User: What stands out at this site on the DUF1488 domain-containing protein?

Reply: A glycine just past the end of a helix. With no side chain, it leaves its backbone open to a partner in an otherwise largely helical site.

User: The target sequence is: MNDEVRWRDDIASVIFPVRGHGAICAVHRGAFRTLIGAEPSPEDCLGHFRRFEAAFREAASAKIARKGISVGTSLHLTSRDVTRKLLEDHQIANGEES
The starting nanobody is: QVQLQESGGGLVQAGGSLRLSCAASEHRRKLLNVGWFRQAPGKEREFVAAIQLLMNFPYYADSVKGRFTISRDNAKRTQYLQMSSLKPEDTAVYYCAARDIEDLDDGGPRDHYWGQGTQVTVSS

The two are predicted to dock like this:
């Protein structure tokens, strides 16, 4: 089983396999730039992903369900996909508008 | 509109410390991230530090790692930049920056809200 999260320079993205989906998810450097507020290096992108891995993986699962993405079809996460999931988690925790 | 107000700049000797502050307006819009940039005379503005507010995680330029610390008081809508072990190369105008949570265009132009800047001068 290959759980490897890694940087792919040819597509400027962090990639990770999506369990139970038979495909990979890619998060482009631009998404990290938006989330962080600055231009990140590949190492910064990997570090940010690894620190918040659950949020990224949950965002991928949520996108698959929301978009009806077929098993075996790879996908991309954008800053909007990740932020949507983070906002949902904040609303549950705080019960507040966001 | 987000309005940013900076303070804490000044003159300090090499090896010294300063703490910059930046308060954001009480506008209803939520921020995605906040940060600091700097610009020395004749140079392009460069990134210093940022913190993503939903993940509460700081990120630093390599040139300041280990010396600068960004932090955020969400209740006061204020971010801080604690600068330590200052070097003459840190001399610059420091700008507070913020990005609206609705600005989620990964390939779009830079749309940060900016403060007016505060001068930090580090003498040798």
């Amino acid at each position: 089983m290959n759980d490897e999260v890694r940087w792919r320079d040819d597509i400027a993205s962090v990639i990770f396999p999506v369990r139970g989906h038979g495909a990979i998810c890619a998060v482009h450097r631009g998404a990290f730039r938006t989330l962080i507020g600055a231009e990140p290096s590949p190492e910064d992108c990997l570090g940010h992903f690894r620190r918040f891995e659950a949020a990224f993986r949950e965002a991928a699962s949520a996108k698959i369900a929301r978009k009806g993405i077929s098993v075996g079809t790879s996908l991309h996460l954008t800053s909007r996909d990740v932020t949507r999931k983070l906002l949902e988690d904040h609303q549950i925790a705080n019960g507040e508008e966001s | 509109q987000v309005q940013l107000q900076e303070s804490g700049g000044g003159l300090v000797q090499a090896g010294g410390s300063l703490r910059l502050s930046c308060a954001a307006s009480e506008h209803r819009r939520k921020l995605l991230n906040v940060g600091w940039f700097r610009q020395a005379p004749g140079k392009e503005r460069e990134f210093v530090a940022a913190i993503q507010l939903l993940m509460n995680f700081p990120y630093y330029a390599d040139s300041v790692k280990g010396r600068f610390t960004i932090s955020r008081d969400n209740a006061k809508r204020t971010q801080y930049l604690q600068m330590s072990s200052l070097k003459p190369e840190d001399t610059a105008v420091y700008y507070c920056a913020a990005r609206d949570i609705e600005d989620l265009d990964d390939g779009g132009p830079r749309d940060h809200y900016w403060g007016q800047g505060t001068q930090v001068t580090v003498s040798s």
How are changes to the nanobody judged?

Reply: Each mutant is compared with the current lead, initially the starting design. Every structure and effect comes from computer prediction, and none is measured. Numbering runs sequentially along each chain, not by an antibody scheme.

User: With N to H at position 33 and R to G at position 99, is binding stronger or weaker?

Reply: Weaker, by prediction. In CDR1, N33 hydrogen-bonds to the backbone of target T34 and L35, while H33 only grazes target H76. In CDR3, G99 loses the arginine's contact with target T34. The whole nanobody shifts, and either change could be responsible.

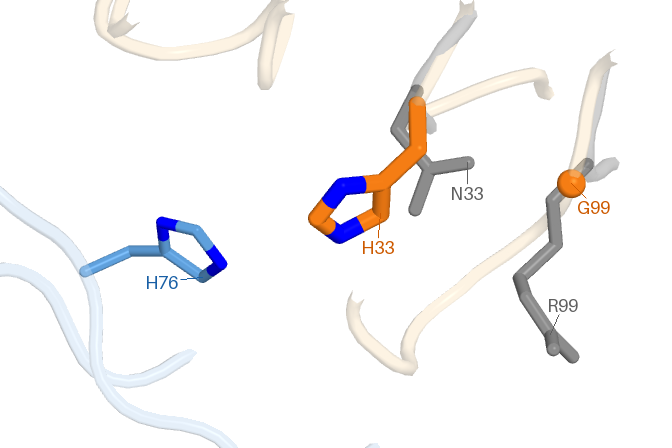
N to H at position 33 and R to G at position 99 near target H76, with old side chains gray, new ones orange and the target blue. Only one of the repeated predictions is pictured each time, with dashes for its possible hydrogen bonds; a bond that most other predictions lack is treated as absent in the text.

User: Would N to S at position 33 with L to V at position 104 hold the target more firmly?

Reply: No, much less firmly in the model. The mutant has no reliable placement, so its contacts are unknown. Shorter side chains may fail to replace N33's hydrogen bonds or CDR3 L104's contact with target R80 and T83.

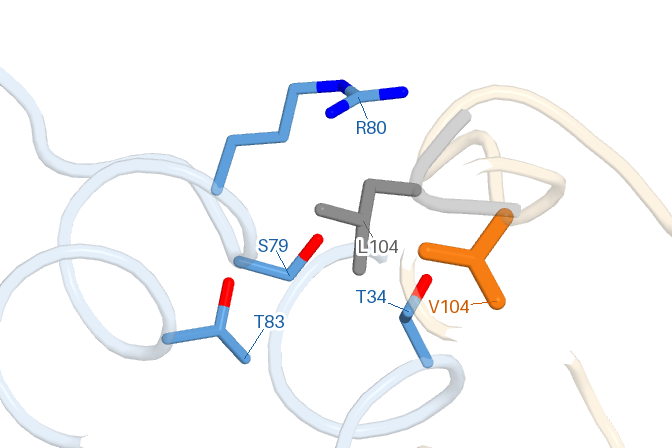
L to V at position 104, with target T34, S79, R80 and T83.

User: True or false: L to R at position 32 favors binding.

Reply: False; it is predicted to disfavor binding strongly. This CDR1 leucine rests against target T34 and L35, and with arginine no dependable binding arrangement emerges. A long, charged side chain probably suits that largely nonpolar spot poorly.

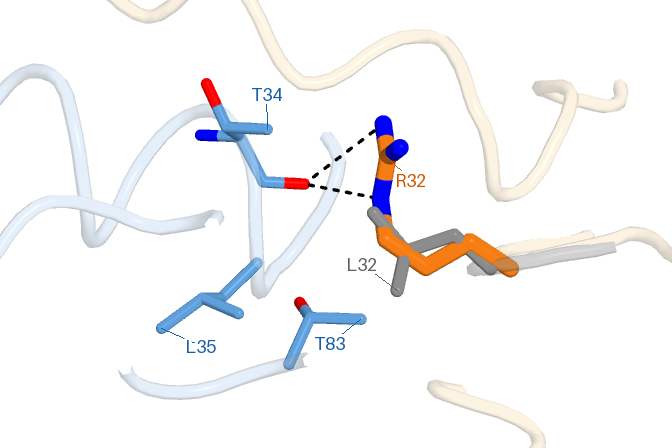
L to R at position 32, with target T34, L35 and T83.

User: Does F to Y at position 57 with L to Q at position 104 strengthen or weaken binding?

Reply: The pair is predicted to strengthen it, and this mutant becomes the current lead. In CDR2, Y57 keeps the phenylalanine's contacts with target R51 and F52 and adds H48. Q104 still lies against target R80 and T83, and its amide hydrogen-bonds to S79 and T83, which leucine's side chain cannot do. Neither change can claim the credit alone.

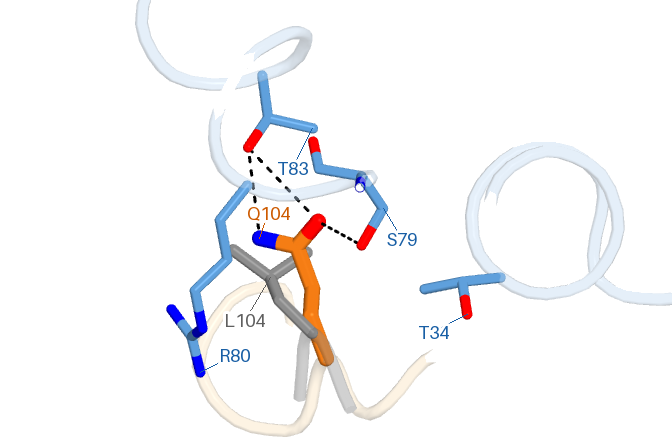
L to Q at position 104, with target T34, S79, R80 and T83.

User: Would D to Y at position 111 give a firmer hold?

Reply: Yes, a firmer predicted hold, so it is carried forward. This CDR3 aspartate has no lasting target contact, whereas Y111 lies against the loop glycine, target G37, and hydrogen-bonds to its backbone. That apparently outweighs the CDR1 contacts that slip away.

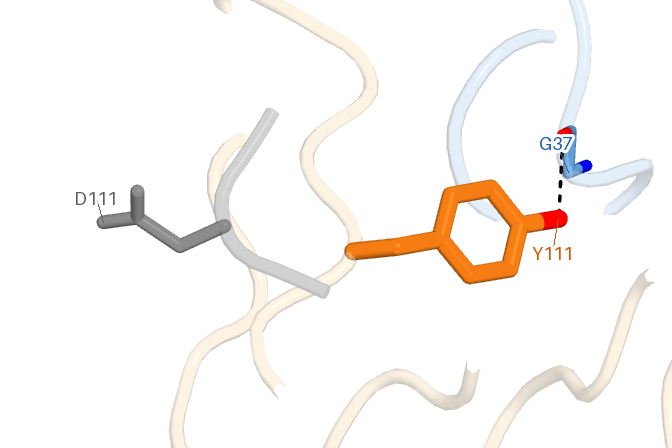
D to Y at position 111, with target G37.

User: True or false: Y to L at position 57 with D to P at position 103 helps binding.

Reply: False; predicted binding falls sharply. L57 keeps target R51 and F52 but loses I36 and H48. D103 only brushes target R80, yet with proline there, neighboring E102 loses its backbone hydrogen bond to R80. Proline may distort CDR3, though the two effects are not separated.

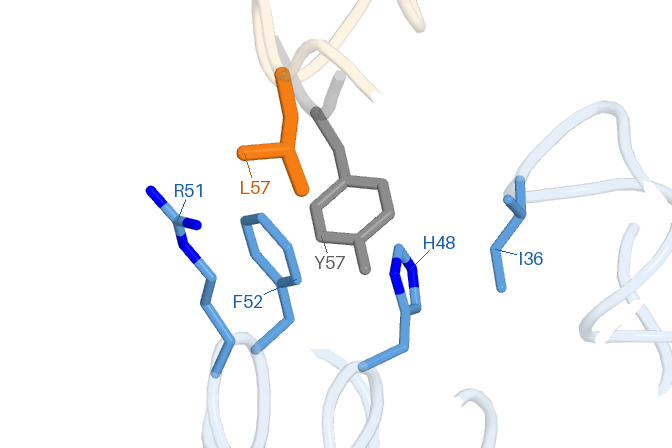
Y to L at position 57, with target I36, H48, R51 and F52.

User: Is D to S at position 106 stronger or weaker?

Reply: Weaker, as modelled. From CDR3, D106 nestles against target G30 and A31 and hydrogen-bonds with R33, T34 and S79. S106 keeps no stable contact, probably because it lacks the carboxylate's reach and ability to accept several hydrogen bonds.

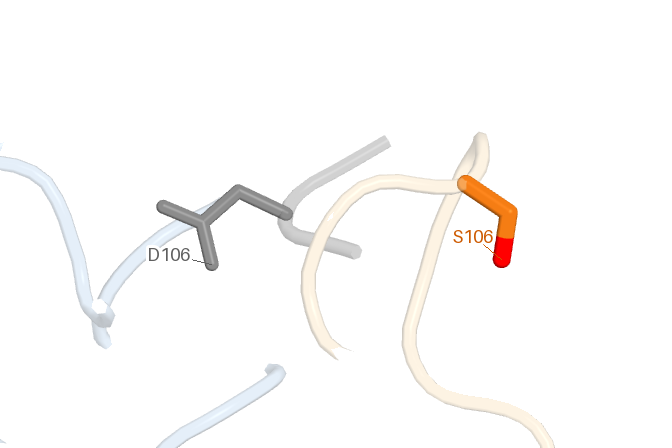
D to S at position 106, with no target residue close enough to draw.

User: Would the nanobody grip more firmly with Q to N at position 52?

Reply: Yes, more firmly by prediction, and it joins the current lead. In CDR2, Q52 simply touches target L35, while N52 hydrogen-bonds to its backbone. The shorter side chain seems to put the amide at a better distance.

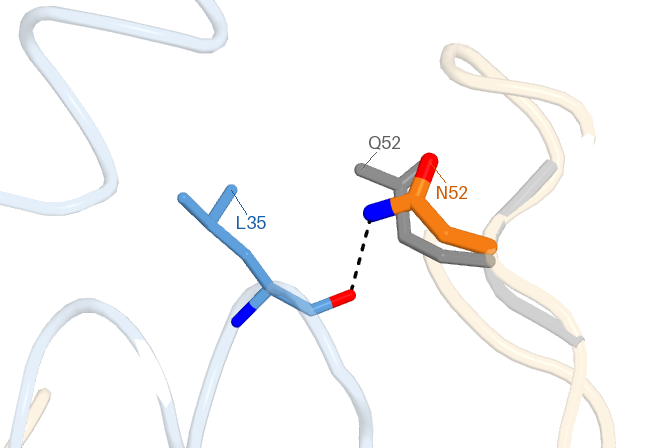
Q to N at position 52, with target L35.

User: True or false: A to Y at position 50 with Y to M at position 111 favors binding.

Reply: False; the computed loss is large. CDR2's A50 sits against target G37, and Y50 extends to I36, possibly crowding the loop. M111 gives up the tyrosine's contact and hydrogen bond with G37. Both changes could contribute.

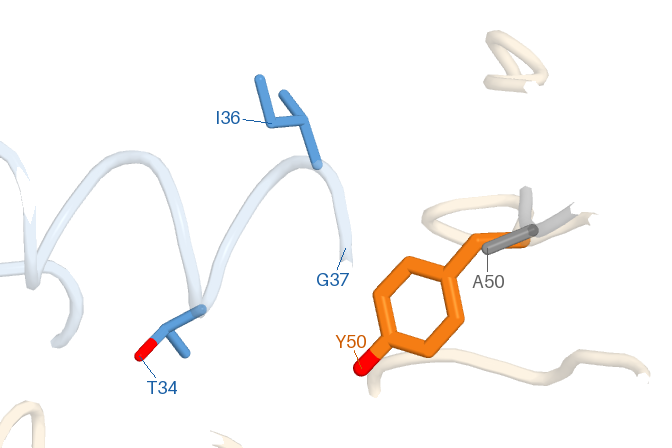
A to Y at position 50, with target T34, I36 and G37.

User: Does M to Q at position 55 make a stronger or weaker binder?

Reply: Neither; it is predicted to be about on par, so methionine stays. In CDR2, M55 touches target L35, F52 and L86. Q55 keeps the latter two and hydrogen-bonds to H48, perhaps an even trade.

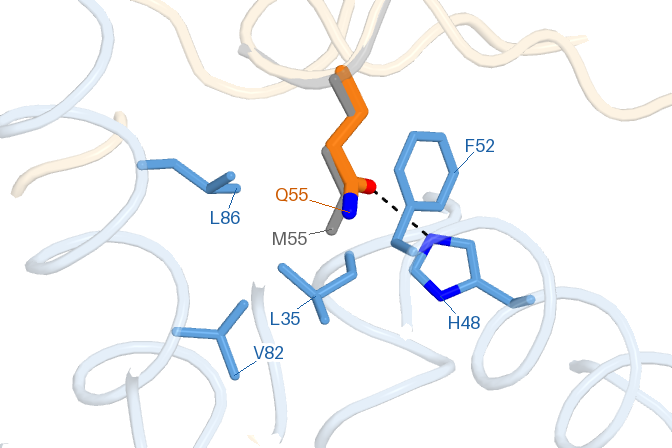
M to Q at position 55, with target L35, H48, F52, V82 and L86.

User: Would A to L at position 50 tighten the hold?

Reply: No, the modelled hold is far looser. L50 touches target A38 as well as G37, so lost contact at this position is not the explanation. As with tyrosine, the likely trouble is bulk where the target loop comes close.

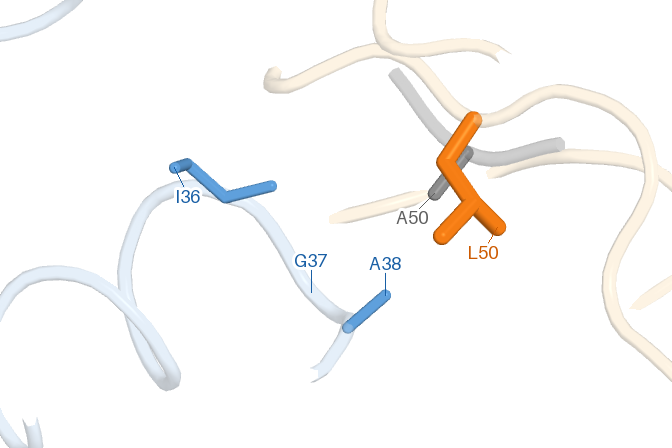
A to L at position 50, with target I36, G37 and A38.

User: True or false: Y to W at position 59 improves binding.

Reply: False; predicted binding is essentially unaffected. CDR2's Y59 touches target I36, A38 and D44 and hydrogen-bonds to D44. W59 loses that bond and A38, but its broader ring may compensate against I36 and D44.

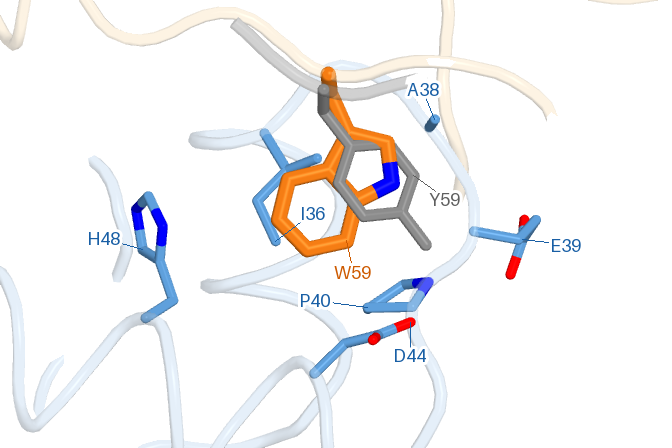
Y to W at position 59, with target I36, A38, D44 and their neighbors.

User: Stronger or weaker with R to K at position 99?

Reply: Neither, according to the prediction. R99 now only skims target T34, and K99 settles against it. Both are long and positively charged, and the closer contact appears to add little.

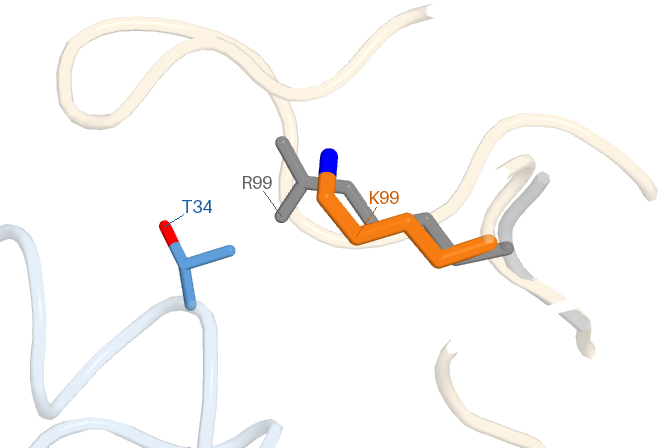
R to K at position 99, with target T34.

User: Would Y to Q at position 57 hold on more firmly?

Reply: No, about as firmly in the model. Q57 loses target H48 but keeps R51 and F52, suggesting that an aromatic ring is optional here.

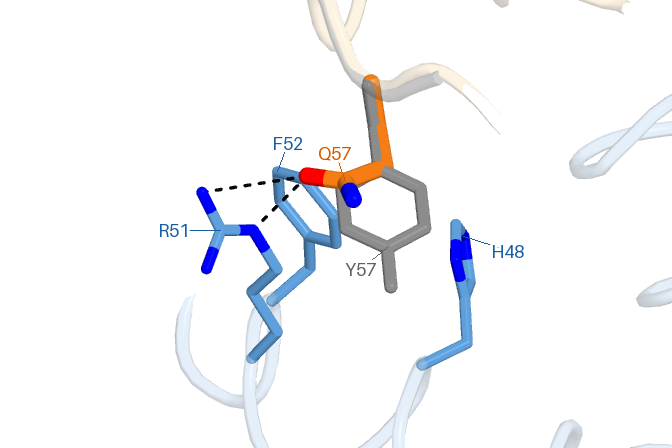
Y to Q at position 57, with target H48, R51 and F52.

User: True or false: N to F at position 33 with Y to F at position 111 favors binding.

Reply: False; binding is expected to suffer badly. F33 touches target G37 but loses asparagine's hydrogen bond to the L35 backbone. F111, lacking the hydroxyl, loses the bond to G37 and hardly reaches it. Removing both polar groups plausibly explains the drop, in unknown shares.

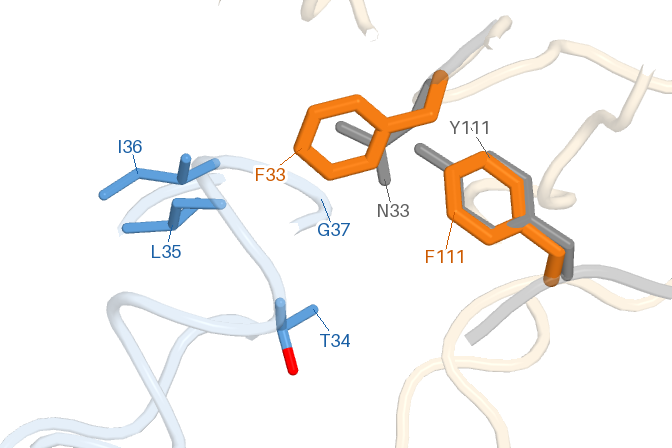
N to F at position 33 and Y to F at position 111, with target T34, L35, I36 and G37.

User: Is Q to S at position 104 stronger or weaker?

Reply: Neither; the prediction is about level. S104 loses the hydrogen bonds to target S79 and T83, but its backbone bonds to R80, and the nanobody's D105 backbone bonds to target T34. These may make up the difference.

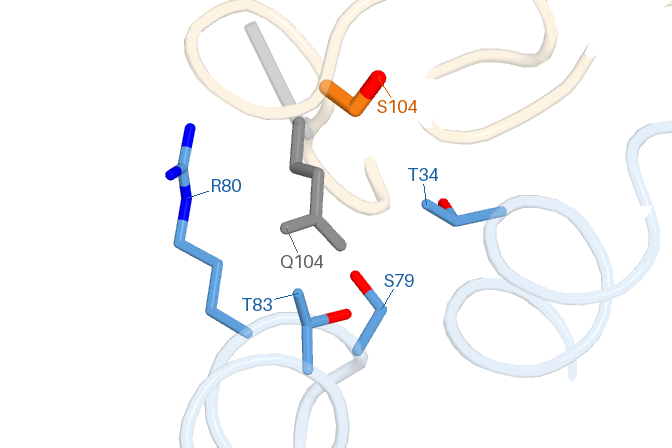
Q to S at position 104, with target T34, S79, R80 and T83.

User: Would M to E at position 55 with Y to L at position 57 bind more firmly?

Reply: No, less firmly by prediction. E55 trades target L35 for a hydrogen bond to H48, and L57 loses H48. Glutamine makes similar contacts at either position without penalty, so contacts alone do not explain this. A charge beside target F52 and L86 may be costly, or leucine may fit poorly.

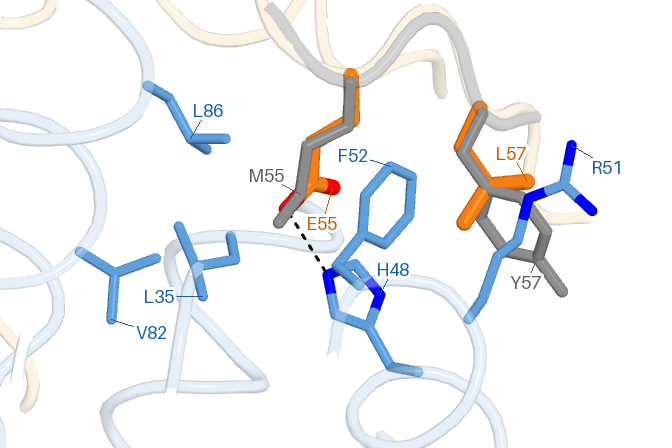
M to E at position 55 and Y to L at position 57, with target L35, H48, R51, F52 and L86.

User: True or false: L to I at position 54 with D to R at position 103 aids binding.

Reply: False; computed binding is about unchanged. In CDR2, I54 keeps the leucine's contacts with target L86 and L87 but loses T83. R103, like the aspartate, only grazes target R80, which may be why reversing the charge is tolerated.

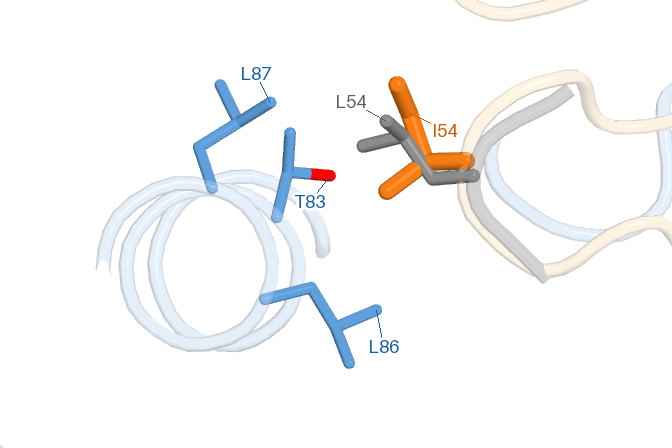
L to I at position 54, with target T83, L86 and L87.

User: Is binding stronger or weaker with Y to L at position 59 and D to G at position 106?

Reply: Much weaker, as predicted. L59 keeps target I36 but loses A38 and D44. G106 merely brushes target G30 and R33, without the aspartate's hydrogen bonds. The serine mutant suggests that losing D106 is part of the cost.

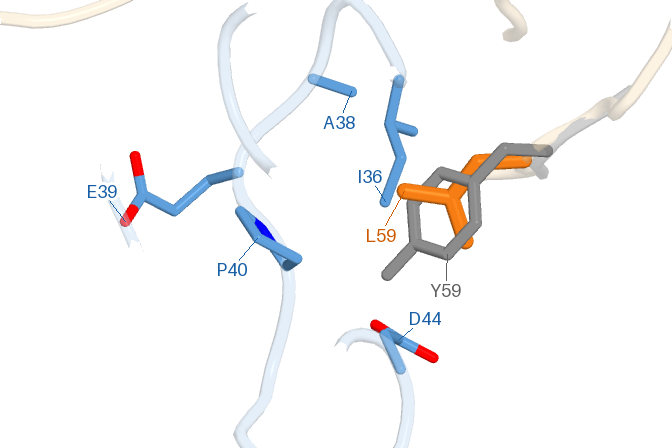
Y to L at position 59, with target I36, A38, D44 and their neighbors.

User: Which design is best overall?

Reply: The current lead, which carries Q to N at position 52, F to Y at position 57, L to Q at position 104 and D to Y at position 111. It has a confidently modelled interface and is predicted to bind far better than the start.

Its sequence is: QVQLQESGGGLVQAGGSLRLSCAASEHRRKLLNVGWFRQAPGKEREFVAAINLLMNYPYYADSVKGRFTISRDNAKRTQYLQMSSLKPEDTAVYYCAARDIEDQDDGGPRYHYWGQGTQVTVSS

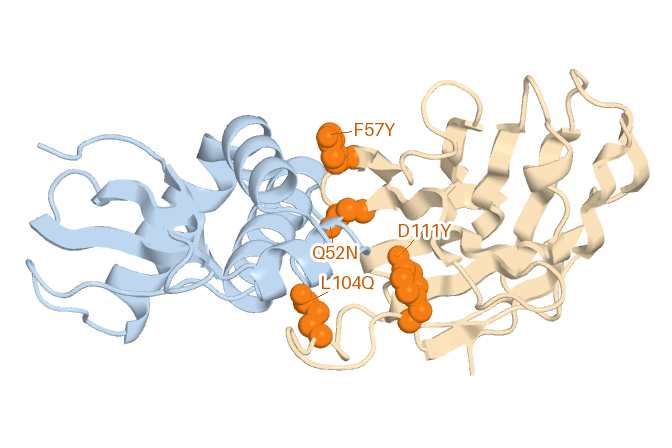
The final complex, with the target pale blue, the nanobody pale orange and the changed side chains as orange spheres.

User: What does this target want from a binder?

Reply: The predictions favor hydrogen-bond partners for its accessible backbone: nanobody N52 for target L35, probably N33 as well, and Y111 for target G37. They also favor D106 among target R33, T34 and S79, and a small residue at position 50, facing G37.

Nanobody L54 and M55 cover the nonpolar surface around target F52, L86 and L87, with some latitude. Position 59 accepts tyrosine or tryptophan, position 57 tyrosine or glutamine, and position 104 glutamine or serine.

The predictions argue against bulk at position 50, arginine at 32 and shortening D106. Replacing N33 or Y111, leucine at 57 or 59, glutamate at 55, proline at 103 and valine at 104 are also suspect, though that evidence comes only from paired changes.